# Tuning a Helical Minibinder Against the Kinase RsbW

The starting design was a 67-residue minibinder that laid its second and third helices against the serine-protein kinase RsbW from an unclassified Chloroflexota bacterium. Every structure and outcome here reflects how a prediction model saw the interface, and none was measured in a lab.

Target sequence: MIEIAFTEMNVAGPYLFPAKCASLEPISELVEQAARLAGLDDQATGAIQLAVEEACDNIIEHAYGPDIEGDIECTFEIVAEGLVVTLHDHGRSFDPRRVSPPDLTSALEQRDVGGLGLHFIRQLTDDFRFAFDPLEGNSLRLLKRRSQNGSLDLQGLELPRSCLT

Starting binder: MSERVRRLVEKFKRLMDKGDVSDEELDEILDEFLEVKKTEDLSLDDLLVMFRIFRILRRLIKRFRRR

Predicted complex (target, then binder):
């Protein structure tokens, strides 16, 4: 089990994982730890976990594909508004924003559901930014904001009864 | 959770538990999934459930196409 460790500047990583489906579970566990430390509530934690899993699937399938071995690098940053997760790979250029809209009306063998993943990432995160560099590879930066309900334990301590009605 | 999302989840679980999902059953449940996504105002909890279903459906569709 990998335990996350933030520096004094609220940065953790990079953590390296093989670009394989077996890496999704440990990556998701690390994202959960980072999200808890950043003060995200359960819904926000689940949302960023699934968005990262989808992004990692894209790296495995499209940046590297079946013929290329490589790594996924995960970096975490606690910022004023929540958690930033950055995913790096050294595969082929792959811009998730340029995926064609899904063809959801055709027969099963012709349907293209690939673009629906990006749609879910957009709905589950508060911002994302993509970059490609020929030497450094692909970088995807995901932001998930903290909700007011999940900000501080002190907010639940000794609330006046008038706030409860 | 919306009632349509709940029914979709129950149908999905029954198909996964039975283990022998036909092409027609995949097509049918994908149609229902897409209709729910298109017509329902989905809460964050419903979106999370739908996304988990989507990721599994996508894997099943890819295996179908490899045949």
């Amino acid at each position: 089990m990998i335990e996350i460790a933030f520096t004094e500047m609220n940065v953790a990583g990079p953590y390296l994982f093989p670009a394989k489906c077996a890496s999704l579970e440990p990556i998701s566990e690390l994202v959960e730890q980072a999200a808890r430390l950043a003060g995200l509530d359960d819904q926000a934690t689940g949302a960023i976990q699934l968005a990262v899993e989808e992004a990692c699937d894209n790296i495995i399938e499209h940046a590297y594909g079946p013929d290329i071995e490589g790594d996924i690098e995960c970096t975490f940053e606690i910022v004023a508004e929540g958690l930033v997760v950055t995913l790096h790979d050294h595969g082929r250029s792959f811009d998730p924003r340029r995926v064609s809209p899904p063809d959801l009306t055709s027969a099963l063998e012709q349907r293209d559901v690939g673009g629906l993943g990006l749609h879910f990432i957009r709905q589950l995160t508060d911002d994302f930014r993509f970059a490609f560099d020929p030497l450094e590879g692909n970088s995807l930066r995901l932001l998930k904001r903290r909700s007011q309900n999940g900000s501080l334990d002190l907010q639940g301590l000794e609330l006046p009864r008038s706030c409860l009605t | 959770m919306s009632e349509r999302v709940r029914r979709l989840v129950e149908k999905f679980k029954r198909l996964m538990d039975k283990g022998d999902v036909s092409d027609e059953e995949l097509d049918e449940i994908l149609d229902e999934f897409l209709e729910v996504k298109k017509t329902e105002d989905l809460s964050l909890d419903d979106l999370l459930v739908m996304f988990r279903i989507f990721r599994i459906l996508r894997r099943l569709i890819k295996r179908f196409r490899r045949r």

The binder's Phe33, Met50, Phe51 and Phe54 gathered around the target's Phe120, while its Arg55, Arg58 and Lys62 paired with an acidic strip formed by the target's Glu53, Glu54, Asp57 and Glu61. Each variant was built on, and compared with, the best design so far: the incumbent.

## 1. F54Y + R65I

In binder helix 3, Phe54 lay against the target's Val113, Leu116 and Phe120, and Arg65 hydrogen-bonded to the backbone of target Glu109 and Arg111.

The prediction barely moved, so the starting design stayed. Tyr54 added hydrogen bonds to target Glu54 and the backbone of Val113 and Gly117, but Ile65 found no steady partner. The effects may have cancelled.

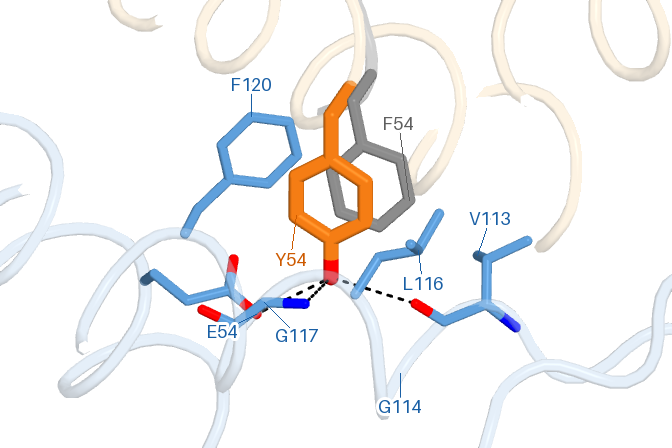
F54Y near target Glu54, Val113, Gly117 and Phe120, with the old side chain gray, the new one orange and target residues blue. Throughout, dashed lines are the polar contacts of just the one model drawn; the discussion ignores those that don't recur across predictions.

## 2. D27E + L48W

Binder Asp27, in helix 2, formed a salt bridge with target Arg111. Leu48, in helix 3, nestled against the target's Ala47, Leu50 and Leu124.

A large predicted loss followed, and the binder could no longer be placed reliably. Tryptophan was plausibly too bulky for that spot, though the glutamate's share is unknown.

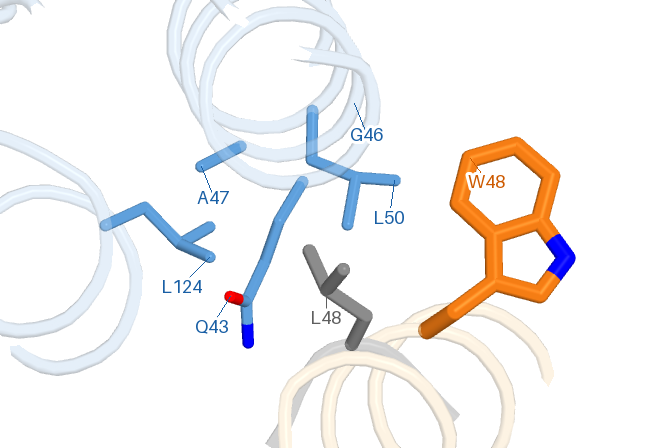
L48W beside target Ala47, Leu50 and Leu124.

## 3. K38Q + F54Y

Binder Lys38, in helix 2, had no lasting target contact, while Phe54 occupied the hydrophobic patch by target Phe120.

This pair brought a predicted gain and became the incumbent. Gln38 only grazed target Leu104. Tyr54 repeated its earlier hydrogen bonds, this time with binder Arg65 intact. Its hydroxyl may suit the polar groups bordering the patch, but neither mutation was tested alone.

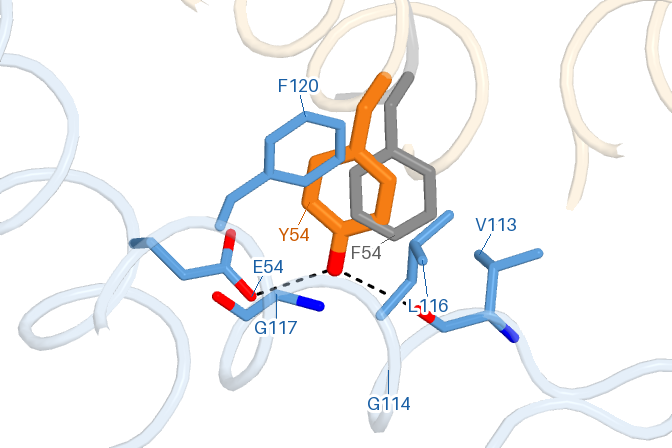
F54Y among target Glu54, Val113, Leu116, Gly117 and Phe120.

## 4. L48I + R52A

Binder Leu48 touched the target's Gln43, Ala47 and Leu124, and Arg52, a turn further along, leaned on target Leu50.

The result was a large predicted loss. Ile48 traded target Leu124 for Leu50, which Ala52 scarcely reached. Removing arginine's long side chain may have left that leucine poorly covered.

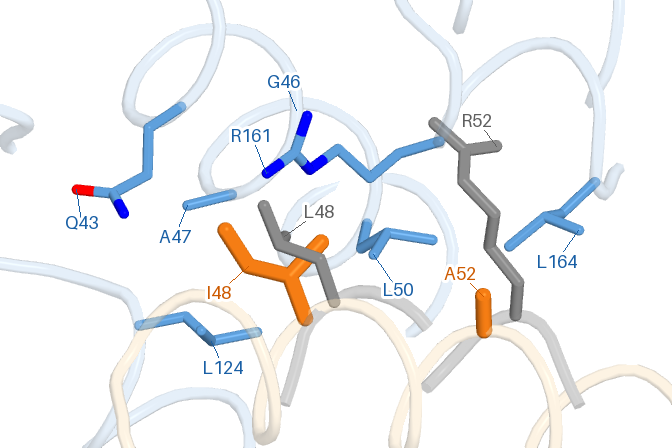
L48I and R52A around target Gln43, Ala47, Leu50 and Leu124.

## 5. D45L + F51M

Early in binder helix 3, Asp45 hydrogen-bonded to target Gln43. Phe51 sat among the target's Leu50, Ala51, Glu54, Phe120 and Leu124.

Predicted binding was essentially unchanged, and the incumbent held. Leu45 gave up the hydrogen bond, while Met51 kept most of the ring's contacts, suggesting that position 51 need not be aromatic.

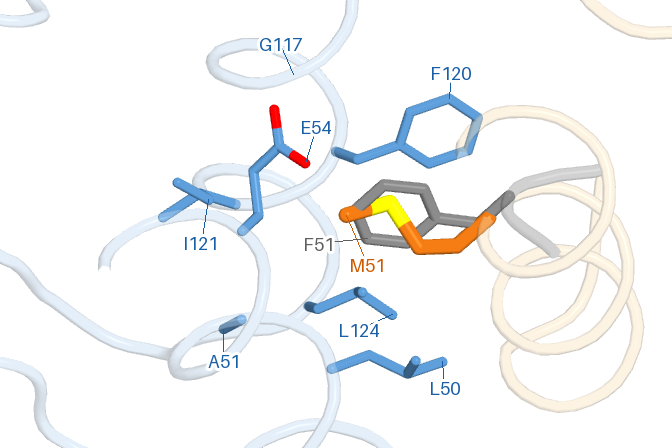
F51M among target Leu50, Glu54, Phe120 and Leu124.

## 6. F51Y + R65M

Binder Phe51 reached target Leu124 within its hydrophobic cluster, and Arg65 held the target backbone from Glu109 to Arg111.

The variant suffered a large predicted loss. Tyr51 hydrogen-bonded to target Glu54 but left Leu124, and Met65 merely rested against target Glu109. A hydroxyl may have fitted the cluster poorly, with the missing backbone bonds perhaps adding to the cost.

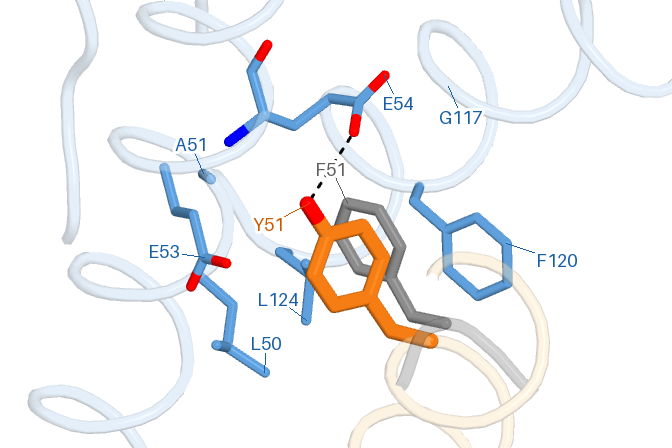
F51Y near target Leu50, Glu54, Phe120 and Leu124.

## 7. V9F + D27S + R58K

Binder Val9, in helix 1, made no steady target contact. Asp27 paired with target Arg111, and Arg58 with target Glu54 and Glu61.

Together the mutations earned a predicted gain and were carried forward. Phe9 stayed off the target, Ser27 only brushed Arg111, and Lys58 bridged target Glu54 and Asp57. Lysine may have fitted the acidic strip better, but the contacts offer no clear explanation.

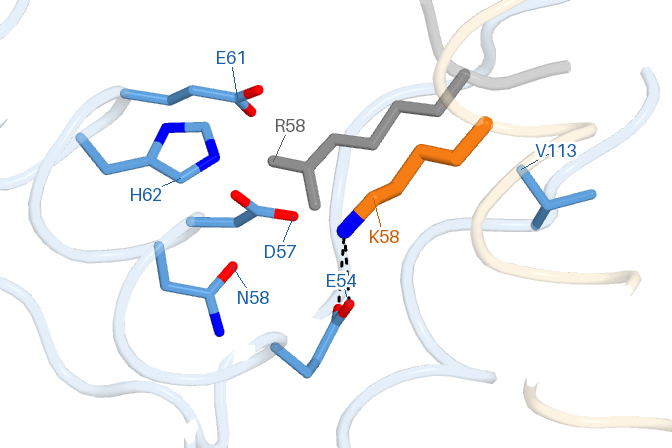
R58K facing target Glu54, Asp57, Asn58 and Glu61.

## 8. F33I + D45E + I61M

Binder Phe33, in helix 2, pressed against target Phe120. Asp45 bonded to target Gln43, and Ile61 touched target Val113.

This was a predicted loss. Ile33 still met Phe120, but Glu45 dropped the hydrogen bond and Met61 shifted to target Arg111. Binder Lys37 also let go of target Phe120 and Gln123, so several small disruptions may have added up.

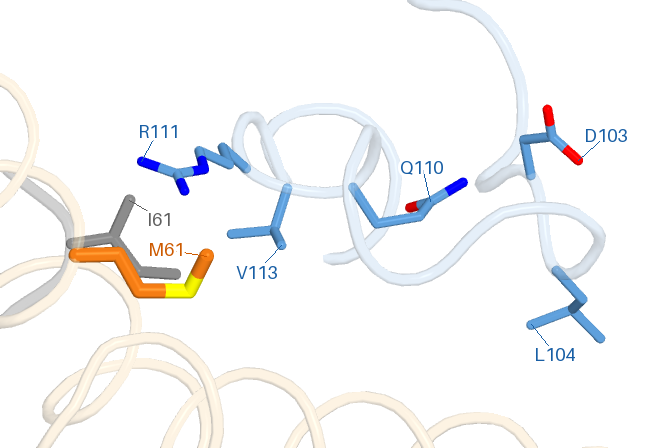
I61M near target Leu104, Arg111 and Val113.

## 9. F12I + R59E

Binder Phe12, in helix 1, had no steady target partner, and Arg59, in helix 3, just skimmed target Leu24.

A predicted loss resulted, although neither new residue engaged the target. Negative charge near the acidic strip, or poorer packing within the binder, could be responsible; the contacts leave it open.

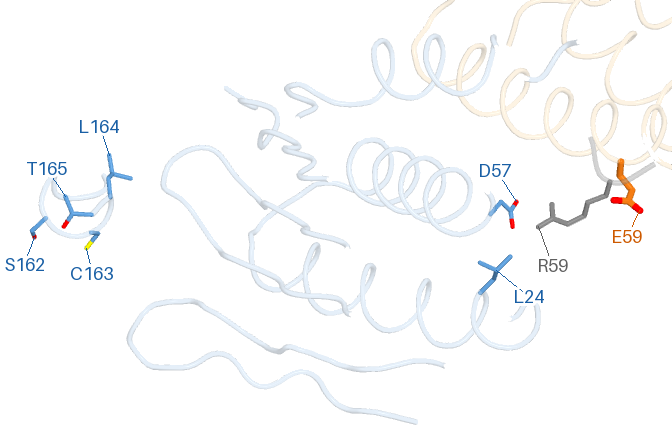
R59E near target Leu24 and Asp57.

## 10. L44T + F51Y

Binder Leu44 rested on target Gln43, and Phe51 contacted the target's Leu50, Glu54, Phe120 and Leu124.

The pair registered a predicted loss. Thr44 kept its contact, while Tyr51 again bonded to target Glu54 and abandoned Leu124, as did binder Leu48. The repeat pointed to tyrosine as a poor fit despite its hydrogen bonding.

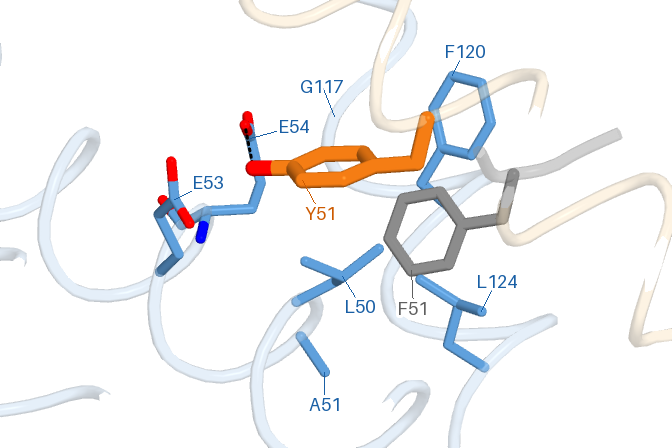
F51Y alongside target Leu50, Glu54, Phe120 and Leu124.

## 11. S27T + L34M

In binder helix 2, Ser27 and Leu34 made only glancing contact with target Arg111 and Leu116, respectively.

The predicted outcome was a draw, leaving the incumbent in place. Thr27 remained marginal, and Met34 settled against target Leu104 and Leu116. Extra packing at this edge apparently counted for little.

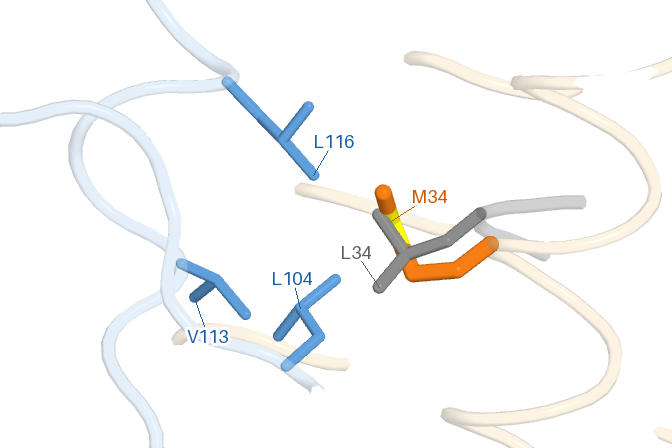
L34M beside target Leu104, Val113 and Leu116.

## 12. F33K + I53Q

Binder Phe33 covered part of target Phe120, whereas Ile53, in helix 3, had no stable target contact.

The predicted loss was large, with no dependable binding pose. Lysine may have put charge into the hydrophobic center, and glutamine may have weakened the binder's own core.

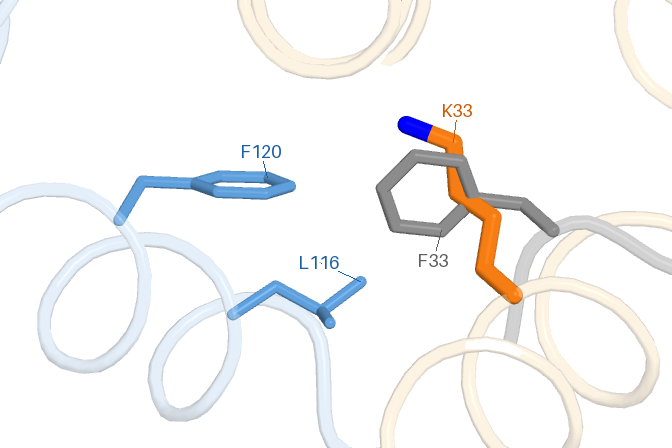
F33K near target Leu116 and Phe120.

## 13. F51V + I56T + R65F

Within binder helix 3, Phe51 sat between target Leu50 and Phe120, while neither Ile56 nor, in this incumbent, Arg65 held the target steadily.

No clear predicted difference emerged, and nothing was kept. Val51 still reached target Leu50, Phe120 and Leu124, Thr56 stayed unengaged, and Phe65 met target Leu108 and Glu109. A smaller nonpolar residue seemed sufficient at 51.

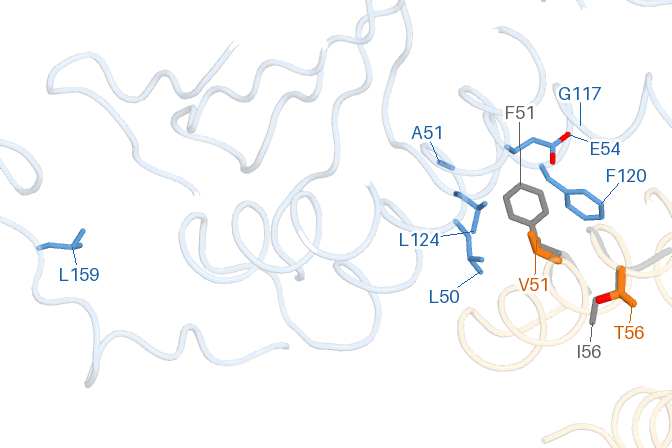
F51V and I56T, with target Leu50, Phe120, Leu124 and Leu159.

## 14. K37M + K62R

Binder Lys37, in helix 2, lay across target Phe120 and hydrogen-bonded to His119 and Gln123. Lys62 paired with target Glu61.

The variant came out as a predicted loss. Arg62 preserved the salt bridge, whereas Met37 kept the packing but lost the hydrogen bonds, making lysine's missing amino group the likelier cause.

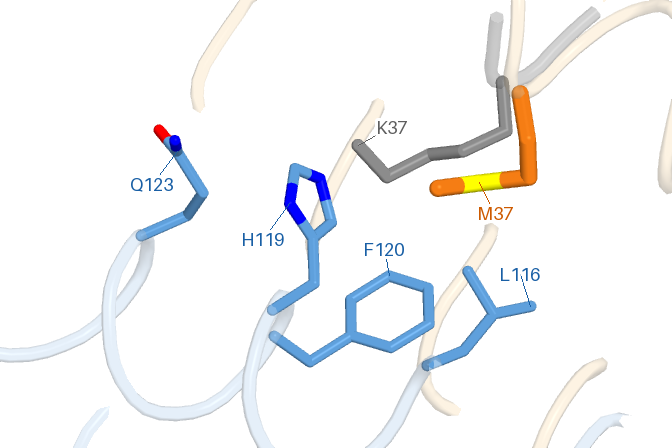
K37M next to target His119, Phe120 and Gln123.

## 15. Y54F + K62E

Binder Tyr54 hydrogen-bonded to target Glu54 and the backbone of Val113 and Gly117, and Lys62 formed its salt bridge with target Glu61.

Predicted binding held level, so the incumbent remained. Phe54 kept the ring's packing without the hydrogen bonds, and Glu62 put like charges close together. Evidently neither the hydroxyl nor that salt bridge was essential here.

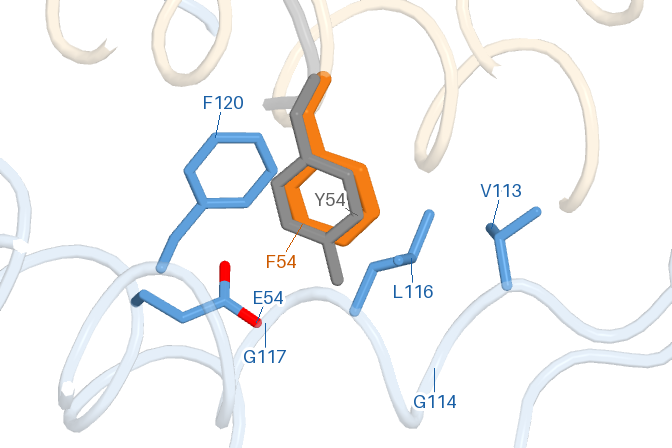
Y54F among target Val113, Leu116, Gly117 and Phe120.

## 16. L48I + F51A

Binder Leu48 contacted the target's Gln43, Ala47 and Leu124, while neighboring Phe51 spanned target Leu50, Glu54, Phe120 and Leu124.

A predicted gain made this the new incumbent. Ile48 moved from target Leu124 to Leu50, and Ala51 touched Leu50 and Phe120. Less bulk may have let the helix seat more comfortably. Because L48I also appeared in variant 4, suspicion for that loss shifted toward R52A.

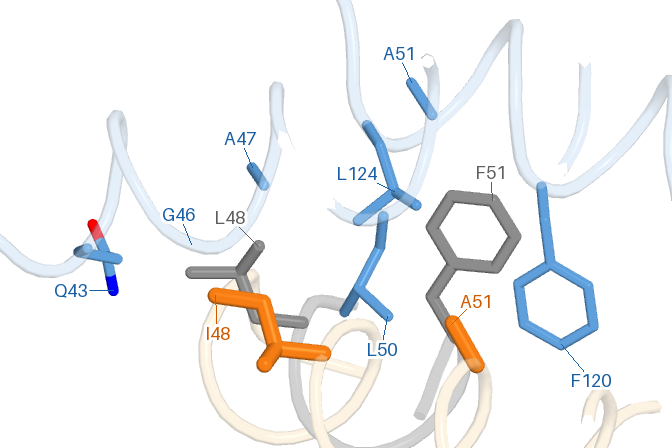
L48I and F51A facing target Ala47, Leu50, Phe120 and Leu124.

## 17. F9I + V49L

Neither binder Phe9, in helix 1, nor Val49, in helix 3, contacted the target consistently.

The swaps produced a predicted loss. Their replacements stayed off the target too, so the contacts do not explain it; the binder's internal packing may have suffered.

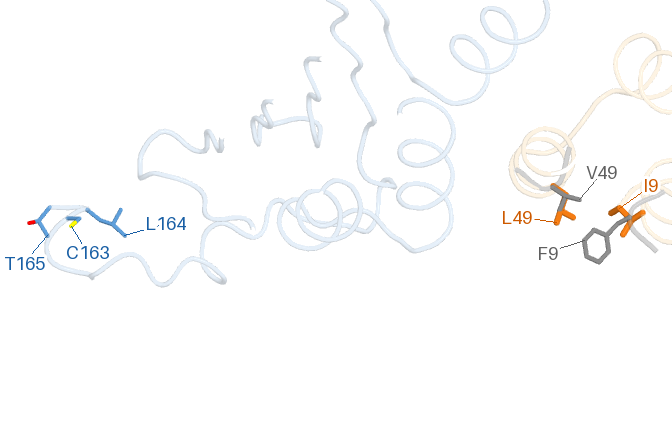
F9I and V49L, with target Cys163, Leu164 and Thr165.

## 18. V49I + R55N

Binder Val49 lacked a steady target partner, while Arg55 formed salt bridges with the target's Glu53, Glu54 and Asp57.

Predicted binding took a large loss. Ile49 picked up target Leu157, but Asn55 managed only a hydrogen bond to target Glu53. A short, neutral side chain probably could not replace arginine's reach and charge.

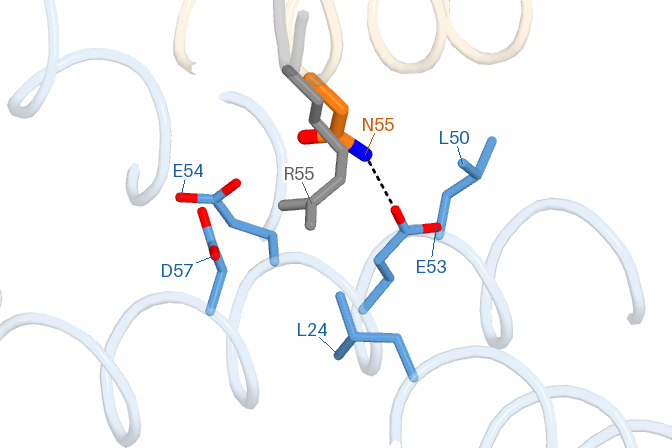
R55N opposite target Glu53, Glu54 and Asp57.

## The final design

Variant 16 was the best overall, carrying V9F + D27S + K38Q + L48I + F51A + F54Y + R58K. It showed a large predicted gain over the start and a confidently modelled interface.

Final binder: MSERVRRLFEKFKRLMDKGDVSDEELSEILDEFLEVKQTEDLSLDDLIVMARIYRILKRLIKRFRRR

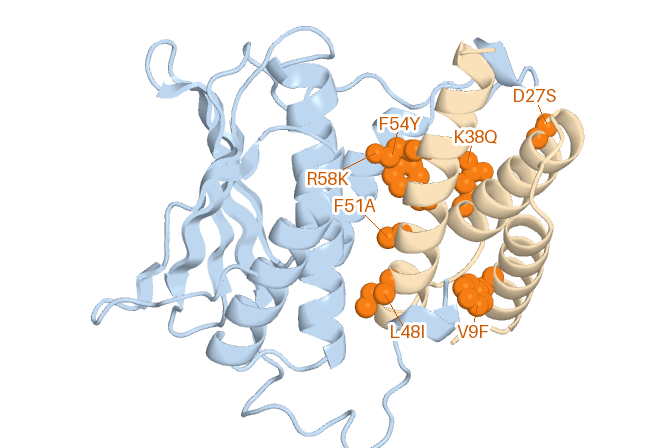
The final complex, with the target pale blue, the binder pale orange and side chains that differ from the start as orange spheres.

## What this target wants

Mutations always came in groups, so these preferences are inferences. The predictions favor a hydrophobic center around target Phe120 and Leu50, with phenylalanine at binder position 33, either tyrosine or phenylalanine at 54, and isoleucine or leucine at 48. Position 51 accepts various nonpolar side chains, and the best design paired alanine there with Ile48.

Around that center, they favor binder Arg55 and Lys58 facing the acidic strip, Lys37 reaching target Gln123, and a long side chain such as Arg52 over target Leu50. Binder positions 27, 34 and 62 look more forgiving.

The predictions argue against tryptophan at binder position 48, tyrosine at 51, charge at 33, an acid at 59 and loss of the positive charge at 55. They also advise care with hydrophobic residues off the interface, which may support the binder's fold.